The target was an HNH endonuclease from Hyphomicrobiales.

Target sequence: MTSGNRLKKLRKQAAQRQGGYCFYCRYPMWDSRPEEFIGRYGISSGLAQRFQCTAEHVQARCDGGKDVAPNIVAACRFCNSTRHKAKHAADAQTYVSFVRSRLAKGKWHPPQLRASFSERKNASDRSSRAR

Starting binder sequence: MSLRERLRALGLSPRRARALLASALADEYIDLYADDFEEAGLSEEEVEELRRRVVEAADEKIERWGEDDVAEVFFQVAENLVLAEIYSRYRELQ

Here is the predicted structure of the unmutated complex.
């Protein structure tokens, strides 16, 4: 198995273990079908790009992190990119705490996305009955 | 009439108009996070440096993407840089 195929497999396995939700923000992610994700949640294509599923190294490669299952989680593109733009990327647990604190303040993702992801689940249940 | 055509009629090049918009959006965005910067312990000088970084990064990104959706591209860049800086300070306080 090539290293690119191995990382993709690890990412997909991590996403499956996580129920399709981001390791950090716990919002839904998409892998290969952004149009399906956009339609399901009623968000713009620009906002949907935030939620592309990525392979996240818990320990960064530059710190010795390896492409192995214990070190790979699935994170949305926004959480992944923001962590790695920080001057001193901290360990994953510290970052989880930070992301959740910002989410509680409504200052991590646009606040309307909270309703979009929650309301769509409830509306889907009601819509399936009305179909 | 397109925005490009309107700007040309006013004698503004697309590059100059882009820079003015990026600067104005950076000011508004920095004001939005003023309380977070104070809580994170950024000095006025550090906030101004962050503002300059935001404008520079946004201007570079918008140039590569052309003229489409300047505000959306700016907010994506600004949001990442601002939150990363706040996170860096949160980590230092731990």

All structures and effects on binding were predicted computationally, and none was measured.

The first variant, R91->L, was predicted to boost binding greatly. On the binder's fourth helix, R91 had hydrogen-bonded to the backbone of target H88 and rested against H88 and A90. Leucine kept only the A90 contact, while elsewhere binder D36 gained a salt bridge to target K105. A compact nonpolar residue probably suited the spot beside A90 better than a long cation facing an already basic target. The swap entered the parent sequence.

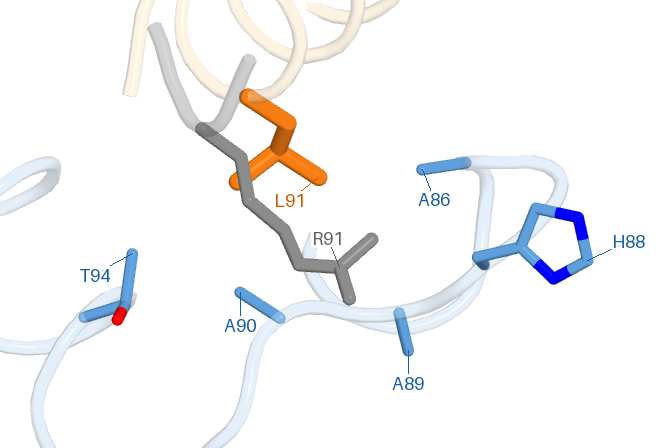
R91->L near target H88, A89 and A90, with the old side chain in gray, the new one in orange and target residues in blue. Here and below, any dashes link polar atoms that lie close in one sampled model; some don't hold up in repeat predictions, and the text doesn't count them.

With F75->T, predicted affinity decreased. The phenylalanine, also on helix 4, had only grazed target Q112, and threonine was similarly marginal beside target R50. Farther away, the links from binder L32 to target K107 and from binder D36 to target K105 disappeared. The ring may have helped position the binder's helices, since its own target contact explained little.

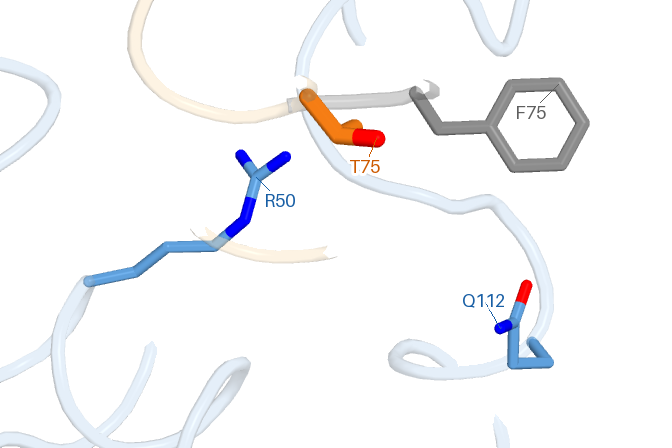
F75->T with target R50 and Q112.

The double swap D36->W/Y87->I was expected to reduce affinity sharply. In the parent sequence, D36 on helix 2 formed salt bridges with target R102, K105 and K107. Binder Y87 on helix 4 lay against target R83, A86, A90, Y95 and F98 and made backbone hydrogen bonds there. The variant could not be placed reliably on the target, so its new contacts were unknown. Losing either the acid or the aromatic ring could plausibly have done the damage.

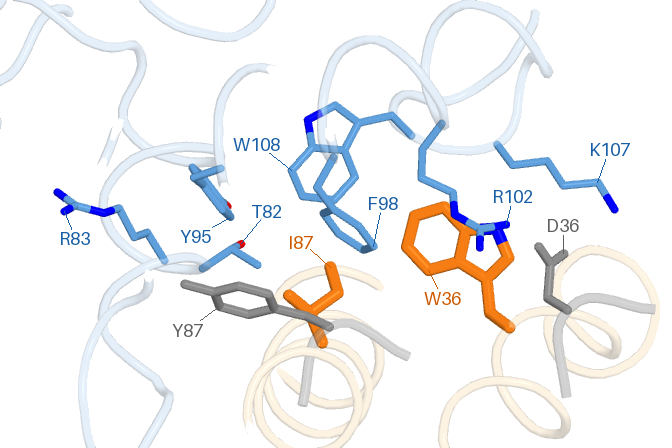
D36->W/Y87->I with target R83, Y95, F98, R102 and K107.

Predicted affinity fell steeply with E72->I. This helix 4 glutamate had hydrogen-bonded to target S44 and the backbone of L47, whereas isoleucine sat against target G46. Farther along the helix, binder Y87 lost its hold on target R83. One reading was that a bulky, beta-branched side chain fitted poorly here and altered how the helix lay on the target.

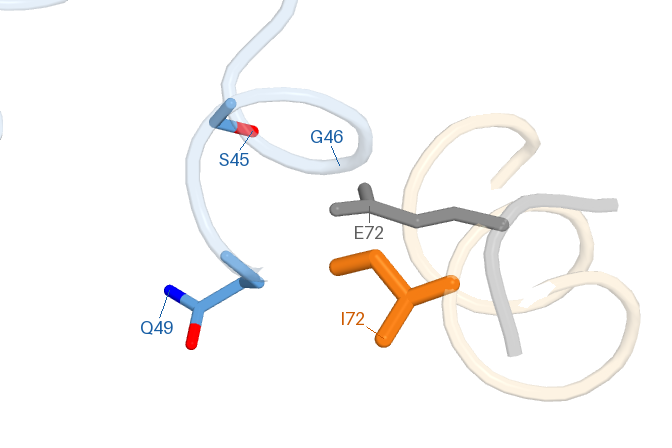
E72->I near target S45, G46 and Q49, with the old binder superimposed on the new pose.

L91->F was predicted to diminish binding severely. Leucine had rested on target A90, but with phenylalanine no dependable bound arrangement emerged. Both residues are hydrophobic, so the likely difficulty was the size and rigidity of the ring, although there were no contacts to confirm this. The parent sequence kept L91.

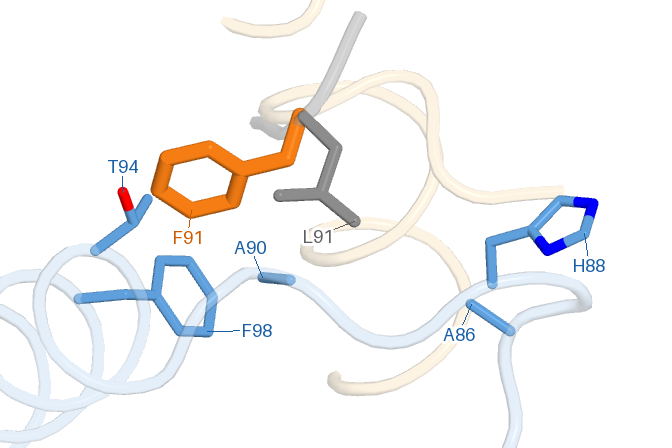
L91->F among target A86, H88, A90, T94 and F98.

Predicted affinity increased with L83->E, on helix 4. Leucine had packed against target F78 and W108. Glutamate preserved both contacts and added a salt bridge to target R102 and a hydrogen bond to the W108 backbone. Its methylene groups apparently gave the aromatic rings enough nonpolar surface, while its carboxylate reached polar partners that leucine could not use. E83 joined L91 in the parent sequence.

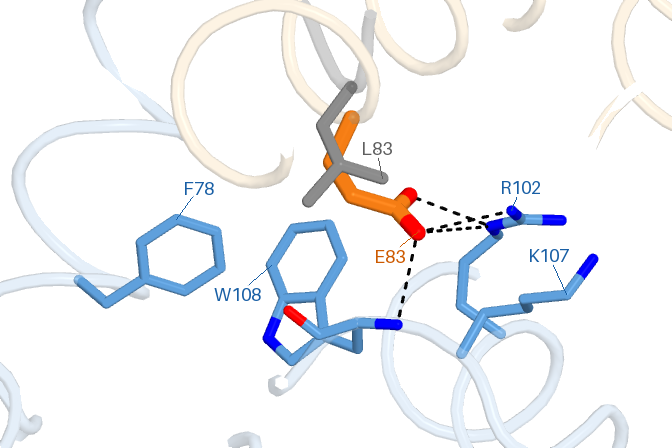
L83->E with target F78, R102, K107 and W108.

The neighbouring helix 4 swaps E79->S/N80->E were expected to enhance affinity. E79 had lain against target H109 and P110, and the smaller serine instead hydrogen-bonded to target R50. At binder position 80, glutamate retained the contact with target F78 but not the backbone hydrogen bond to target K85. Shifting the negative charge along by one residue may have fitted this basic surface better, but neither swap was tested alone. Both were carried into the parent sequence.

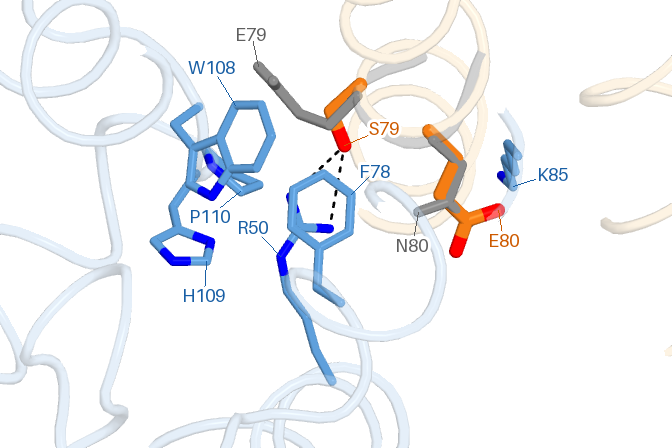
E79->S/N80->E with target R50, F78, K85, H109 and P110.

Y87->F left predicted affinity about the same. Without the hydroxyl, the binder residue lost its hydrogen bonds to the backbones of target R83 and A90, as well as its packing on T82 and R83. The ring still met target A86, A90, Y95 and F98, which suggested that aromatic packing supplied most of this position's value. The parent sequence retained tyrosine.

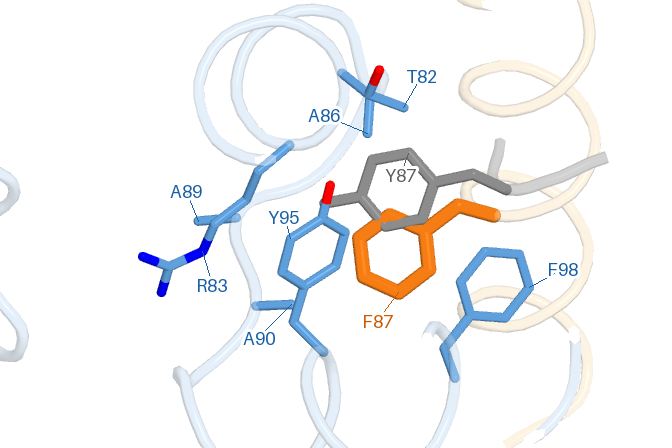
Y87->F among target R83, A86, A90, Y95 and F98.

No appreciable change in binding was predicted for Q76->N. On helix 4, the shorter amide maintained glutamine's contact with target L47 and added a hydrogen bond to target R50. That bond may have done little more than replace interactions with water, and the swap was not adopted.

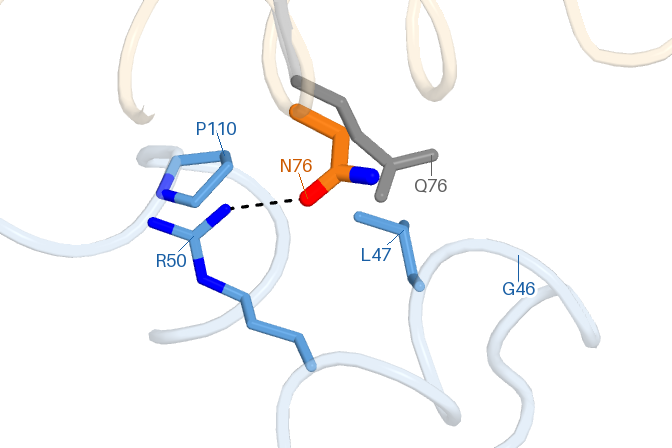
Q76->N with target G46, L47, R50 and P110.

The charge reversal R15->E was expected to leave affinity essentially unchanged. Neither side chain at this helix 2 position made a lasting contact with the target. Making the binder more negative away from the interface therefore seemed to offer little, even against a basic partner.

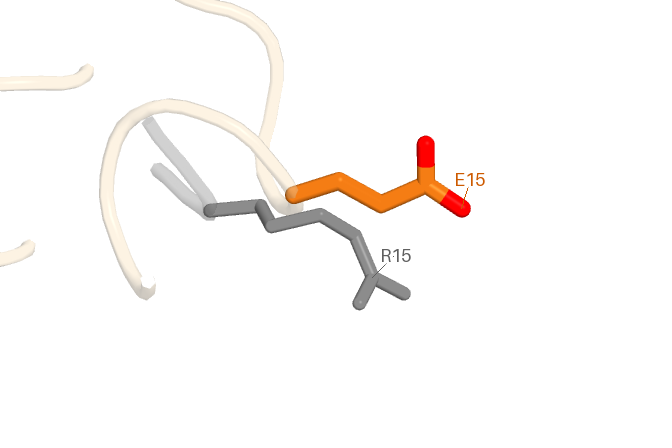
R15->E on the binder, with no target residue near enough to draw.

Predicted binding held steady with A24->V. This helix 2 position had no persistent target partner as either alanine or valine. The binder appeared to accommodate the extra bulk without benefiting from it, and alanine stayed.

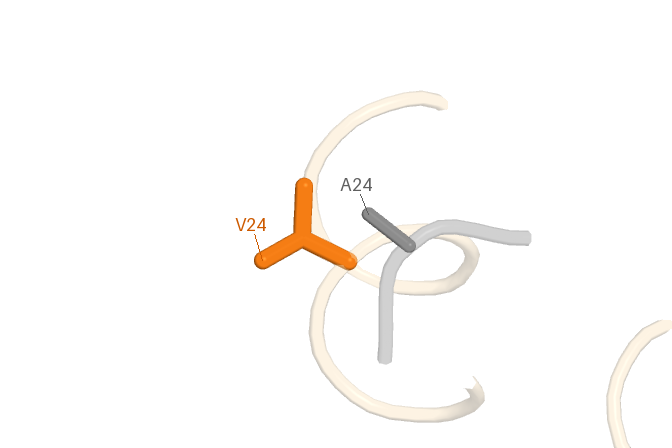
A24->V on the binder, with no target residue within drawing range.

Combining Q76->N/Y87->F gave a predicted affinity close to that of the parent sequence. Binder N76 traded the contact with target L47 for hydrogen bonds to target R50 and the G46 backbone. F87 again kept most of the ring's packing while giving up tyrosine's hydrogen bonds, and binder E80 gained a salt bridge to target K85. Despite the rearranged contacts, two individually neutral swaps remained neutral together.

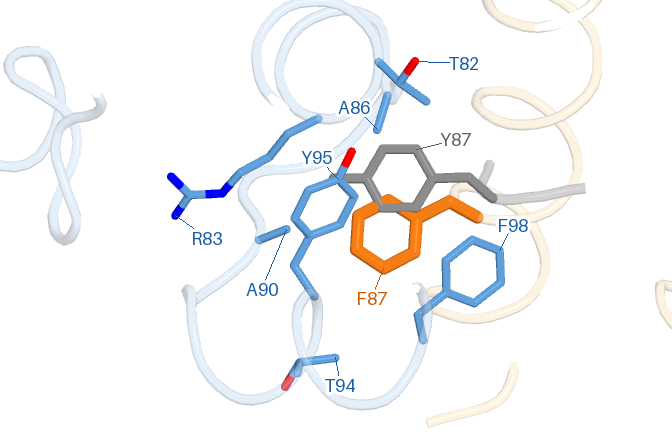
The Y87->F swap of Q76->N/Y87->F, with target R83, A86, A90, Y95 and F98.

E72->A made little difference to predicted affinity. Alanine gave up the hydrogen bond to target S44 and only skimmed target L47 and Q112, while binder S79 picked up a contact with target P110. The glutamate thus appeared dispensable. This pointed to isoleucine's shape, more than the missing acid, as the problem in E72->I, although the two swaps were made on different parent sequences.

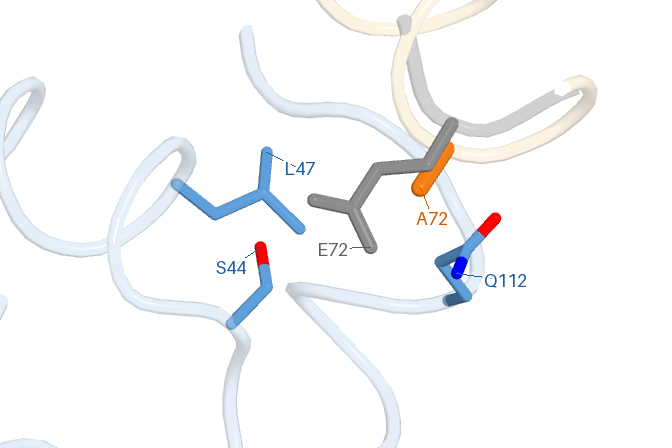
E72->A with target S44, L47 and Q112.

The reversion E83->L was predicted to diminish binding substantially. Leucine packed against target F78 and W108 but could not supply the salt bridge to target R102 or the hydrogen bond to the W108 backbone. Binder I86 also lost contact with R102. Tested now in both directions, this position favored glutamate, most likely because of those polar interactions.

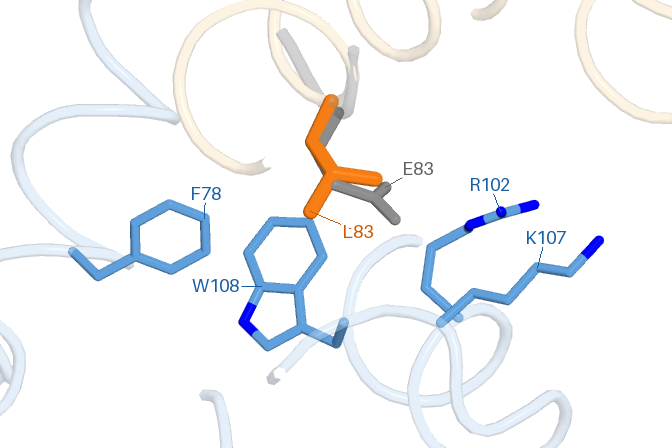
E83->L beside target F78, R102, K107 and W108.

For L32->Y, expected affinity stayed roughly level. Like leucine, tyrosine at this helix 2 position lay against target K107 and held it through a backbone hydrogen bond. It also formed a new hydrogen bond to the backbone of target G106. The site evidently had room for a larger residue, but the added bond brought no clear advantage, and leucine was retained.

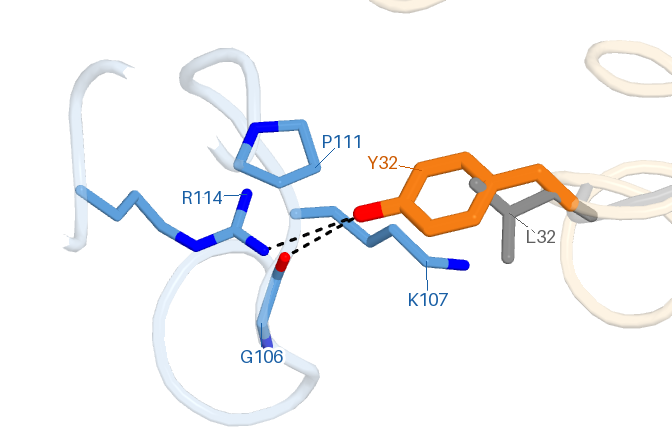
L32->Y with target G106, K107, P111 and R114.

A40->L/Y87->F was predicted neither to boost nor to diminish binding noticeably. Binder position 40, on helix 2, made no sustained target contact before or after the swap. F87 once more sat against target A86, A90, Y95 and F98 without tyrosine's hydrogen bonds. Elsewhere, binder D35 gained a salt bridge to target K107, while binder E72 and Q76 lost their packing on target L47. Neither swap was kept.

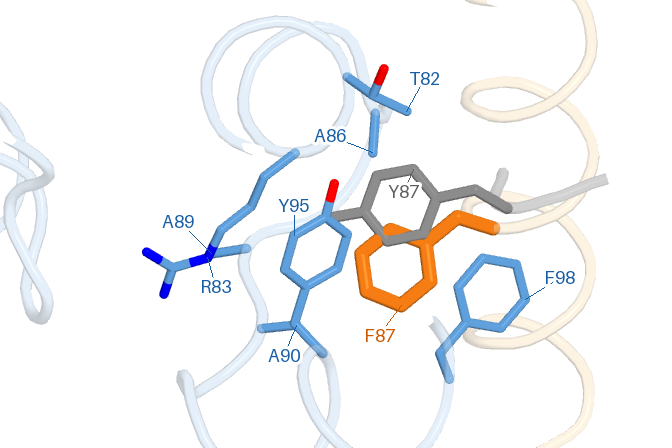
The Y87->F swap of A40->L/Y87->F, with target A86, A90, Y95 and F98.

Predicted affinity was largely unaffected by E39->Q. On helix 2, glutamate's salt bridge with target K105 became a hydrogen bond from the neutral amide. A charge seemed unnecessary here, perhaps because binder D36 already paired with the same lysine.

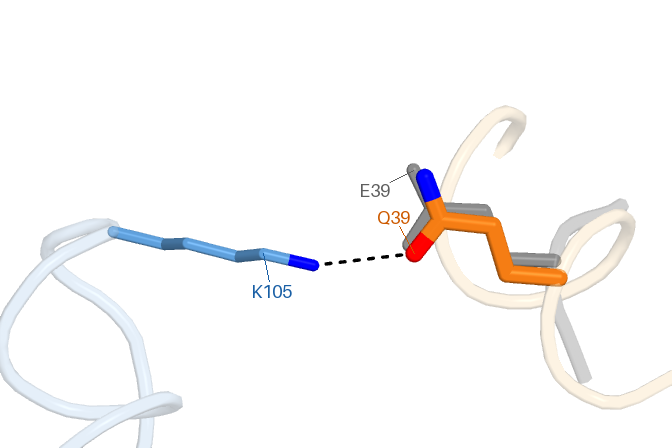
E39->Q beside target K105.

E83->Q/A84->Q was expected to reduce affinity. Binder Q83 packed against target F78 and W108, but the salt bridge to target R102 became a hydrogen bond, and the backbone partner changed from W108 to K107. Next door on helix 4, A84 had scarcely reached target T82 and K85, whereas Q84 lay against K85. The lost charge at position 83 was the likelier cause, in keeping with the leucine variants, though a contribution from Q84 could not be excluded.

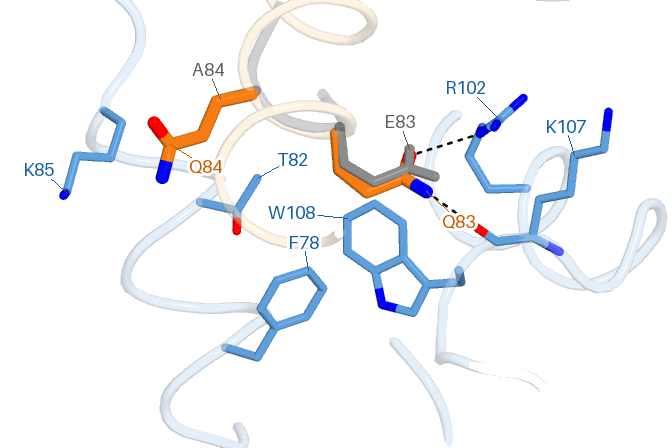
E83->Q/A84->Q with target F78, K85, R102, K107 and W108.

The best design overall carried E79->S/N80->E/L83->E/R91->L. Its predicted binding was far better than that of the starting binder, and its interface was modelled with confidence.

Final binder sequence: MSLRERLRALGLSPRRARALLASALADEYIDLYADDFEEAGLSEEEVEELRRRVVEAADEKIERWGEDDVAEVFFQVASELVEAEIYSRYLELQ

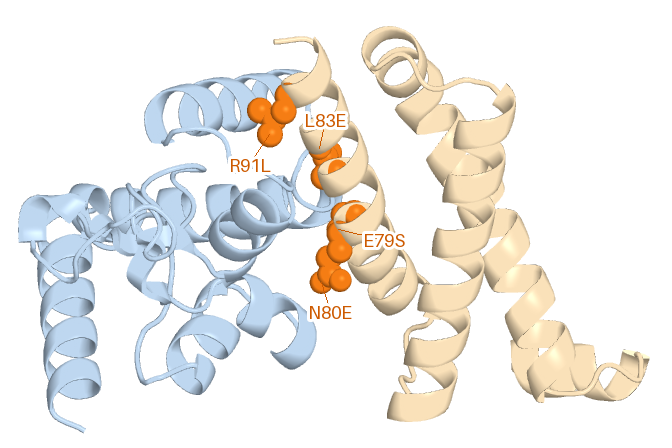
The whole final complex, with the target in pale blue, the binder in pale orange and the side chains that differ from the start as orange spheres.

Taken together, the predictions favored a binder that placed acids against the target's basic cluster of R102, K105 and K107. The clearest case was glutamate at binder position 83, which paired with R102 while engaging both the side chain and the backbone of target W108. Binder D36 bridged the whole cluster, although it was never changed alone. The predictions also favored an aromatic ring at binder position 87, either tyrosine or phenylalanine, against target A86, A90, Y95 and F98, with binder I86 and Y90 adding to the packing on F98. At binder position 91, beside target A90, the medium-sized nonpolar leucine was strongly preferred to arginine or phenylalanine. Binder S79 and E80 were favored as a pair, facing target R50 and F78.

The changes to avoid, by these predictions, were removing the charge at binder position 83, placing isoleucine at 72 or threonine at 75, and giving up D36 and the ring at 87 together. Extra hydrogen bonds from binder positions 32 and 76 left predicted affinity about where it was, as did a neutral amide at 39, alanine at 72 and swaps at positions without steady target contact. Added negative charge was favored where it met a specific basic partner, as E83 met target R102, and brought no predicted gain at the remote position 15.